A three-helix minibinder for prefoldin subunit 4

The target is subunit 4 of the chaperone prefoldin, from Prymnesiophyceae. Its site combines two helical stretches, bearing aliphatic and acidic side chains, with a pair of strands rich in aromatic rings.

Target sequence: MSGAVSRPAKWACRNEDKDVEVRREDQDCINQFGRLNGRMHDIEDELKAAQSKYELLDDASNEIILADDDVPVRYLFGECFFELSKDSTDEMLEKQKSEVQEQIDSHKAELLTIRETLADLKGKLYGRFGKNINLEE

Starting binder, 66 residues: SQSPESKEASLFLVSLWLKQLFGEEDANQIAPHLKTILDDGSSKAEKREAERQARRLFAENMEKHQ

Backbone model:
Amino acid sequence: MSGAVSRPAKWACRNEDKDVEVRREDQDCINQFGRLNGRMHDIEDELKAAQSKYELLDDASNEIILADDDVPVRYLFGECFFELSKDSTDEMLEKQKSEVQEQIDSHKAELLTIRETLADLKGKLYGRFGKNINLEE
Amino acid sequence: SQSPESKEASLFLVSLWLKQLFGEEDANQIAPHLKTILDDGSSKAEKREAERQARRLFAENMEKHQ
């Protein structure tokens, strides 16, 4: 019931403290929030992995910079070793770093879009339901 | 002896080189043996077997991918 009026029947409607009805649009927003939140966390994990890969490539590049241009670099594996030319290794590393940087940039761009959409959905759902909904994890 | 970081970088770099030489599938058959060779937790027997397998697979792939 909307007012502080005493009444003999419960049929009367009030505008106070009533549960907000969940509409189809509200359910769609909740479902979209769940999907995007899951996608956001997946991309965050992929971004962290790509950044770690970039760091390994950069470390390898820094080690190669110190090598003489004319001397192949040796990598020891027990009683065996591999010799890699500096020029060939530099070319391979730069290609890999460029590819990984593109992945990083792409992930960051998608995360920005997703975070904006999630903030908008949170605003709509908290505006509709107040404390009756929890959208954080 | 090598630091863990230097071993990780060496394995990563050589694995990339093997992928360029032999393609991802064939390189991925060699890389685990190289990891075993560098792993301080592996026994001497395990390291020797890994060295034998890595040498065999590398030779086979050098011939295959001429």

All structures and outcomes here are computed, and none has been checked by experiment. Each step mutates the reference, the best design so far. Mutated residues belong to the binder, and the residues they touch belong to the target.

Step 1. Glu51→Lys reverses a charge in the binder's third helix, where the glutamate rests on Gly78 and hydrogen-bonds to the backbone of Glu79. The variant is predicted to be a worse binder than the reference and is dropped. It has no reliable bound pose, possibly because lysine cannot accept a hydrogen bond as glutamate does.

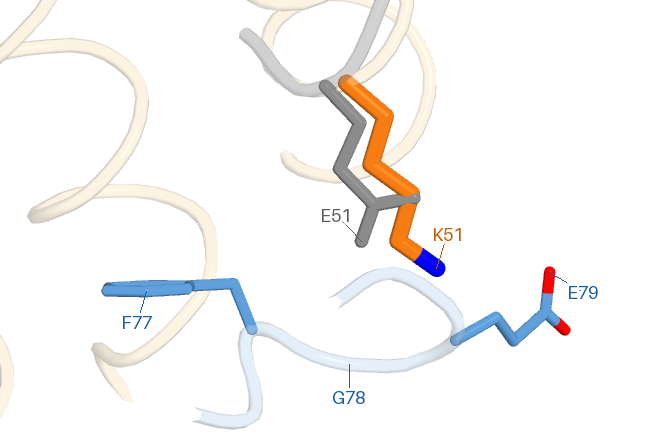
Glu51→Lys beside target Phe77, Gly78 and Glu79, with the old side chain gray, the new one orange and target residues blue. The close-ups each come from a single predicted structure, whose polar contacts are dashed; some don't hold up in repeat predictions, and the text doesn't count them.

Step 2. Ala9→Ile enlarges a first-helix residue that only grazes Glu63. So mutated, the binder is expected to bind far more strongly, and it becomes the reference. Ile9 lies against Asp59, Ala60 and Glu63, probably filling space that a methyl group leaves empty. Binder Trp17 also gains contact with Ser88 and a hydrogen bond to Thr89, while binder Leu16 leaves Gln96.

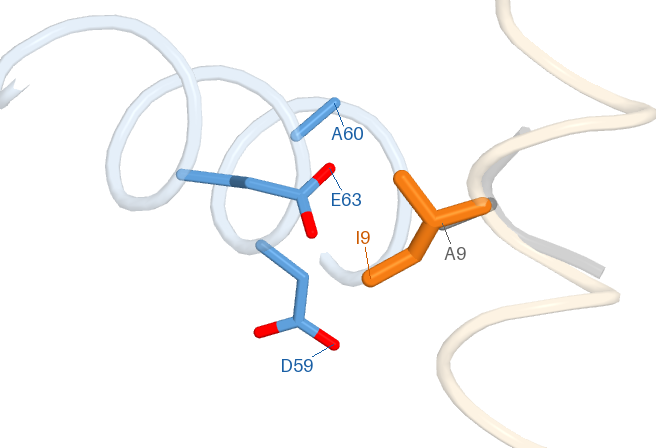
Ala9→Ile with target Asp59, Ala60 and Glu63.

Step 3. Glu8→Lys/Ser10→Asn changes first-helix residues that touch Leu56 and Tyr75, respectively. In the prediction, the variant looks like a worse binder, and it is set aside. Both contacts survive, but binder Phe12 loses Lys53 and binder Trp17 loses its hydrogen bond. Either the reversed charge or the larger residue at position 10 could be responsible.

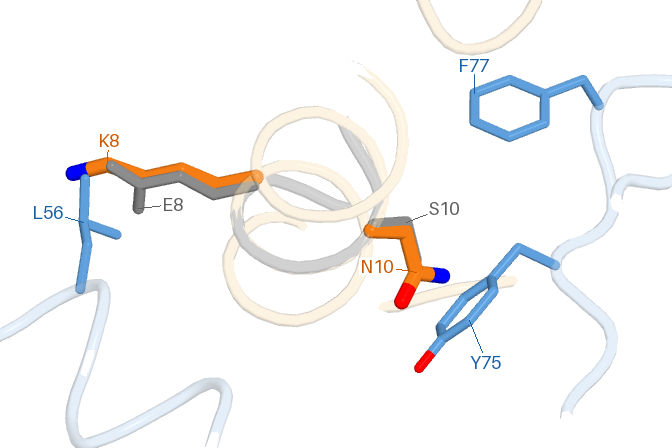
Glu8→Lys/Ser10→Asn with target Leu56, Tyr75 and Phe77.

Step 4. Leu11→Trp places an indole where the first helix brushes Phe77. The modelled grip is about the same, and the reference stands. Tryptophan also only brushes that ring, so its extra surface seems unused. Binder Glu51 gains contact with Glu79, while binder Trp17 loses its Ser88 contact and Thr89 hydrogen bond.

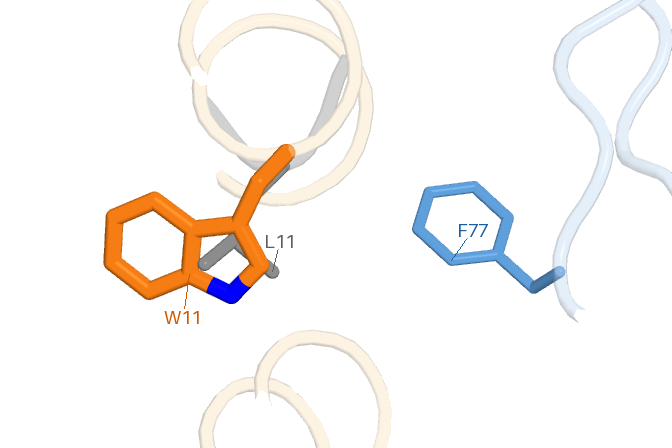
Leu11→Trp with target Phe77.

Step 5. Leu38→Gly removes a second-helix side chain that leans on Phe77. This lowers predicted affinity, and leucine stays. Glycine makes no lasting contact, although binder Leu16 regains Gln96. The likely costs are less nonpolar cover for the ring and a more flexible helix.

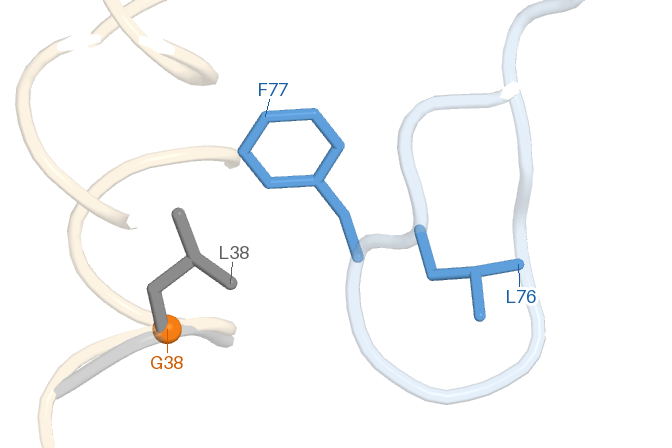
Leu38→Gly with target Leu76 and Phe77.

Step 6. Leu16→His/Trp17→Tyr alters first-helix neighbours that both touch Met92; the tryptophan also meets Leu84 and Ser88 and hydrogen-bonds to Thr89. The target is predicted to find this variant a far looser partner, and it is discarded. No dependable pose emerges. More polar side chains probably suit this largely nonpolar patch poorly, though the two effects cannot be separated.

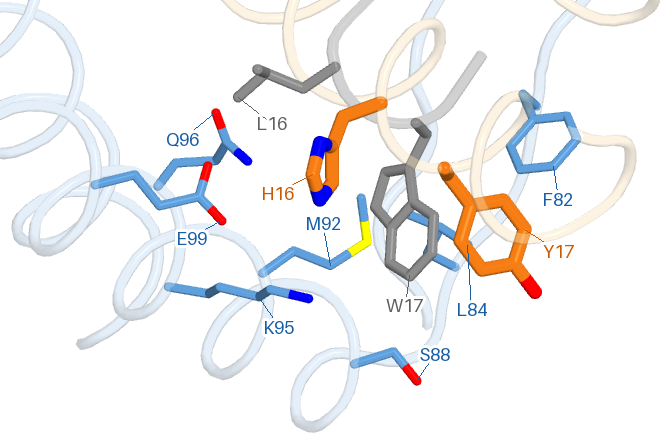
Leu16→His/Trp17→Tyr amid target residues including Phe82, Leu84, Ser88 and Met92.

Step 7. Glu51→Ala shortens a residue that, in the present reference, only skims Phe77, Gly78 and Glu79. The variant is computed to be a worse binder and is not kept. Alanine has no steady partner, while binder Leu16 regains Gln96. Since lysine also fares worse, the carboxylate may help near this loop, but its faint contacts explain little.

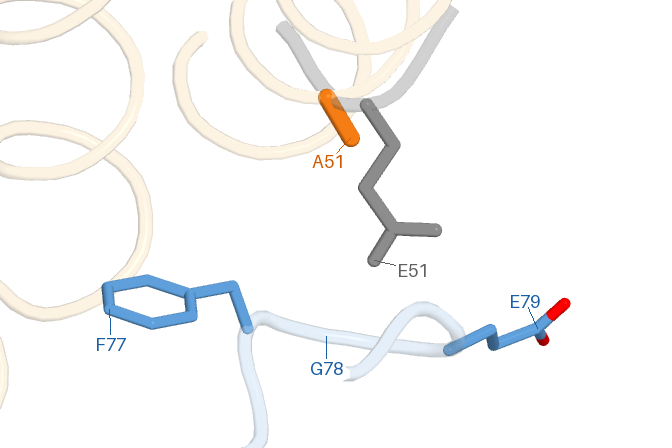
Glu51→Ala with target Phe77, Gly78 and Glu79.

Step 8. Glu5→Arg/Leu13→Val changes a first-helix glutamate with no stable contact and a leucine touching Ala60, Ile64, Tyr75 and Leu93. The mutated binder is expected to bind more strongly, and both mutations enter the reference. Arg5 lies on Leu56 and forms a salt bridge with Asp59, while Val13 keeps only Tyr75. Binder Leu16 regains Gln96, and binder Trp17 loses Ser88 and its hydrogen bond. The salt bridge is a plausible benefit, but neither mutation is tested alone.

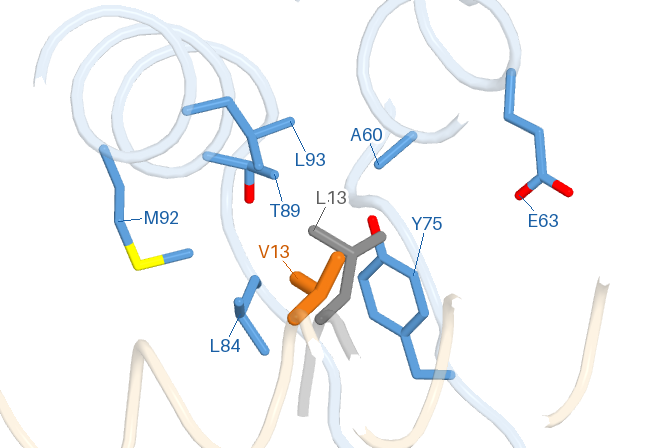
Leu13→Val amid target residues including Ala60, Tyr75 and Leu93.

Step 9. Val13→Ile/Leu38→Met varies residues resting on Tyr75 and Phe77, respectively. As modelled, the variant looks like a worse binder, and the reference holds. Both contacts persist, Ile13 adds Ala60, and binder Glu51 meets Glu79. The contacts do not explain the decline.

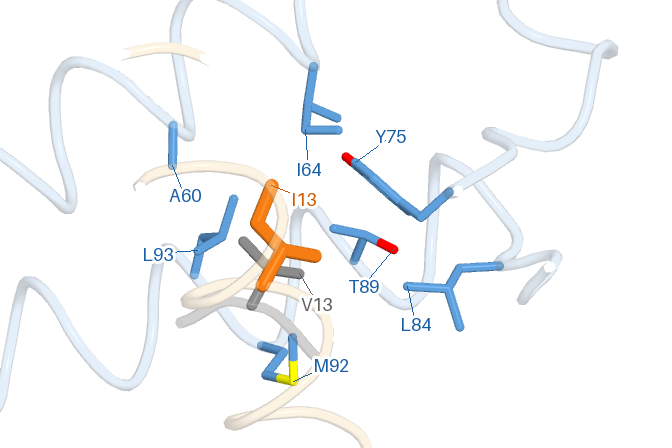
Val13→Ile amid target residues including Ala60, Ile64 and Tyr75.

Step 10. Ser10→Tyr puts a ring in place of a small side chain lying against Tyr75. The predicted grip is far worse, and serine stays. Tyr10 touches Leu76 as well as Tyr75, so lost contact is not the evident cause. Together with the asparagine variant, this suggests little room between the binder helix and the target strand.

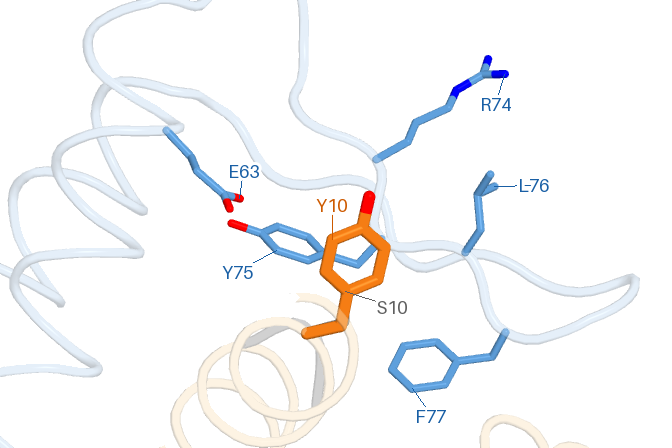
Ser10→Tyr amid target residues including Tyr75, Leu76 and Phe77.

Step 11. Val14→Tyr enlarges a first-helix residue nestled among Tyr75, Phe77 and Phe82. This sharply lowers computed affinity and is rejected. The binder shifts, leaving Tyr14 on Val73. Binder Ser10 and Val13 lose Tyr75 and binder Leu34 loses Phe82, while binder Phe58 gains Phe77. The aromatic cluster apparently has room for valine but not for another ring.

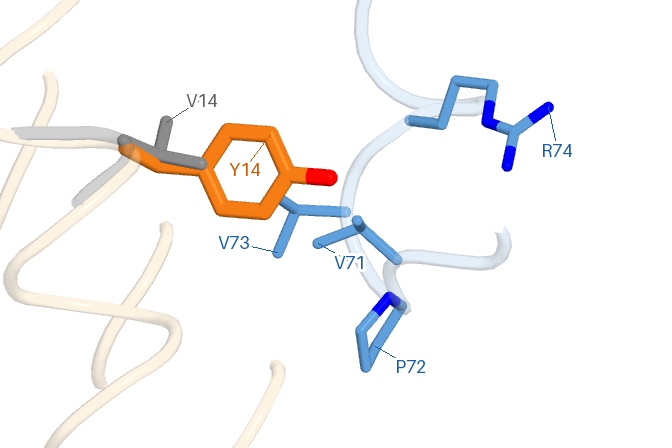
Val14→Tyr, with the old binder laid onto the new pose, beside target Val71, Pro72, Val73 and Arg74.

Step 12. Phe12→Val trims a first-helix residue spanning Lys53, Leu56 and Leu57. The target is predicted to find this variant a tighter partner, and it becomes the reference. Val12 keeps both leucines and gives up Lys53, while binder Ser10 gains Phe77. The smaller side chain may let the helix settle closer.

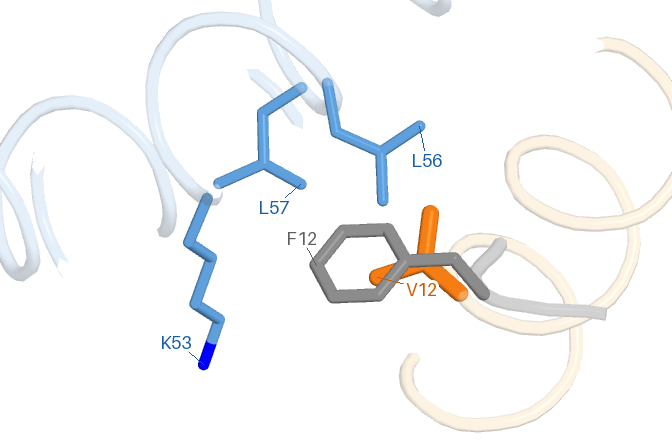
Phe12→Val with target Lys53, Leu56 and Leu57.

Step 13. Leu38→Ile moves the branch point of a side chain touching Phe77. The variant is predicted to be about as good a binder as the reference, which is retained. Isoleucine keeps the contact. Set beside glycine, this suggests that aliphatic bulk matters here, with some freedom of shape.

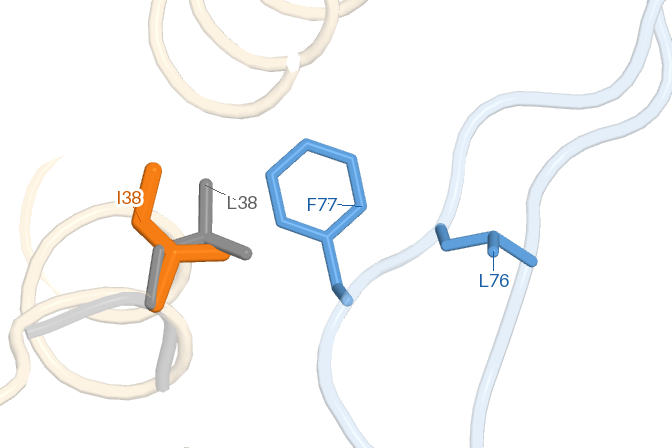
Leu38→Ile with target Leu76 and Phe77.

Step 14. Leu34→Tyr changes a second-helix residue lying against Phe77 and Phe82. The mutated binder is expected to bind less strongly, and leucine stays. Tyrosine reaches both rings too, so the contacts give no clear reason; its bulk or hydroxyl may be awkward to bury.

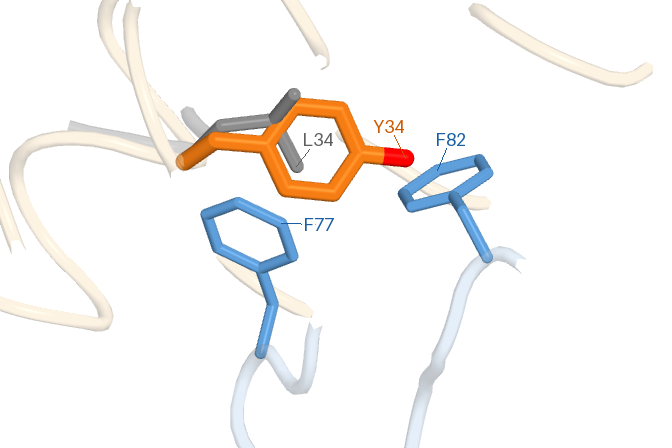
Leu34→Tyr with target Phe77 and Phe82.

Step 15. Ser6→Glu adds a charge at a first-helix position with no persistent contact. The modelled grip is about the same, and the reference is unchanged. Glu6 sits near the like-charged Glu63. Binder Gln2 now touches Leu76 and hydrogen-bonds to its backbone, and binder Glu51 meets Cys80, perhaps offsetting the repulsion.

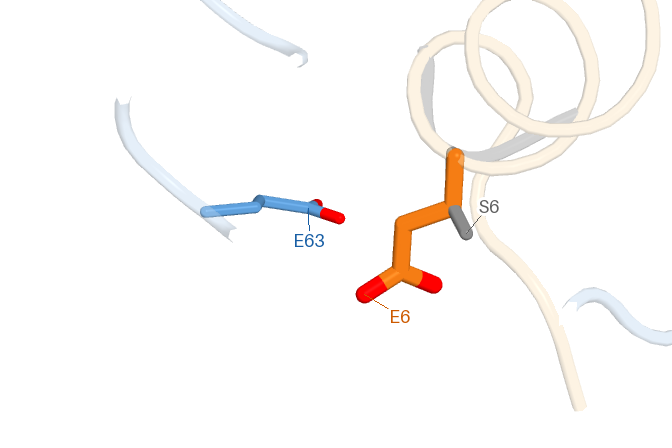
Ser6→Glu with target Glu63.

Step 16. Glu8→His/Leu34→Asp replaces one residue touching Leu56 and another touching Phe77 and Phe82. The pair greatly lowers predicted affinity and is dropped. The binder cannot be placed with confidence. Burying a carboxylate against two phenyl rings is a likely penalty, though the histidine may contribute.

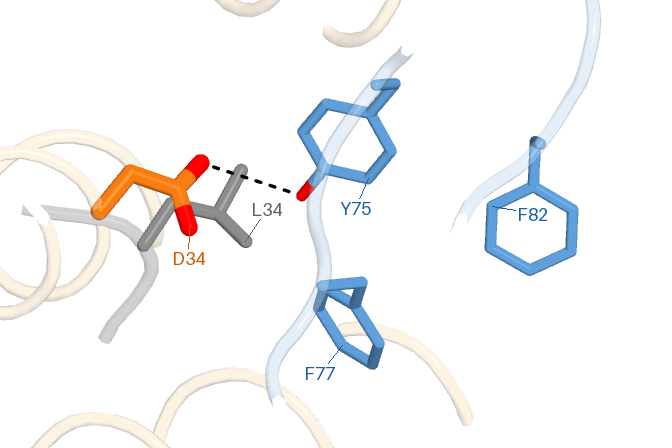
Leu34→Asp with target Tyr75, Phe77 and Phe82.

The best design overall is the reference from step 12. It carries Glu5→Arg/Ala9→Ile/Phe12→Val/Leu13→Val, has a confidently modelled interface, and is predicted to bind far better than the starting binder.

Final sequence: SQSPRSKEISLVVVSLWLKQLFGEEDANQIAPHLKTILDDGSSKAEKREAERQARRLFAENMEKHQ

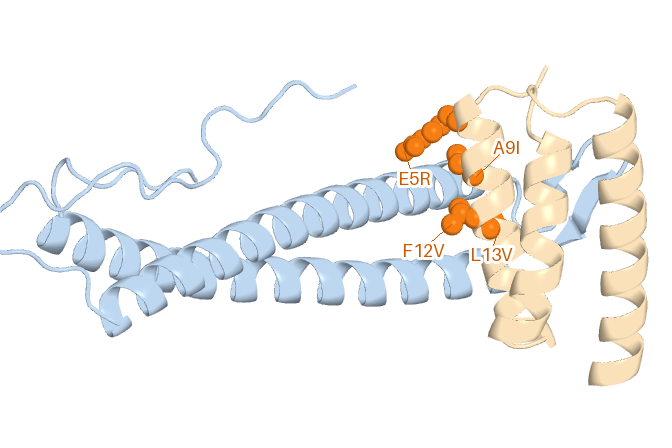
The whole final complex, with the target pale blue, the binder pale orange and side chains that differ from the start as orange spheres.

The predictions favor a mostly nonpolar binder face with carefully sized side chains. Along the target helix from Leu56 to Glu63, they prefer isoleucine at binder position 9, the clearest single gain, and valine at 12. Arg5, opposite target Asp59, is favored jointly with Val13. Against target Tyr75, Phe77 and Phe82, they favor a small residue at 10, valine at 14, leucine at 34 and leucine or isoleucine at 38; binder Ile37 and Phe58 add contacts but are never varied. Binder Leu16 and Trp17 are best kept together over target Met92, and glutamate is preferred at 51. The predictions argue against tyrosine at 10, 14 or 34, glycine at 38 and, on the evidence of paired mutations, a charge at 34 or more polar residues at 16 and 17.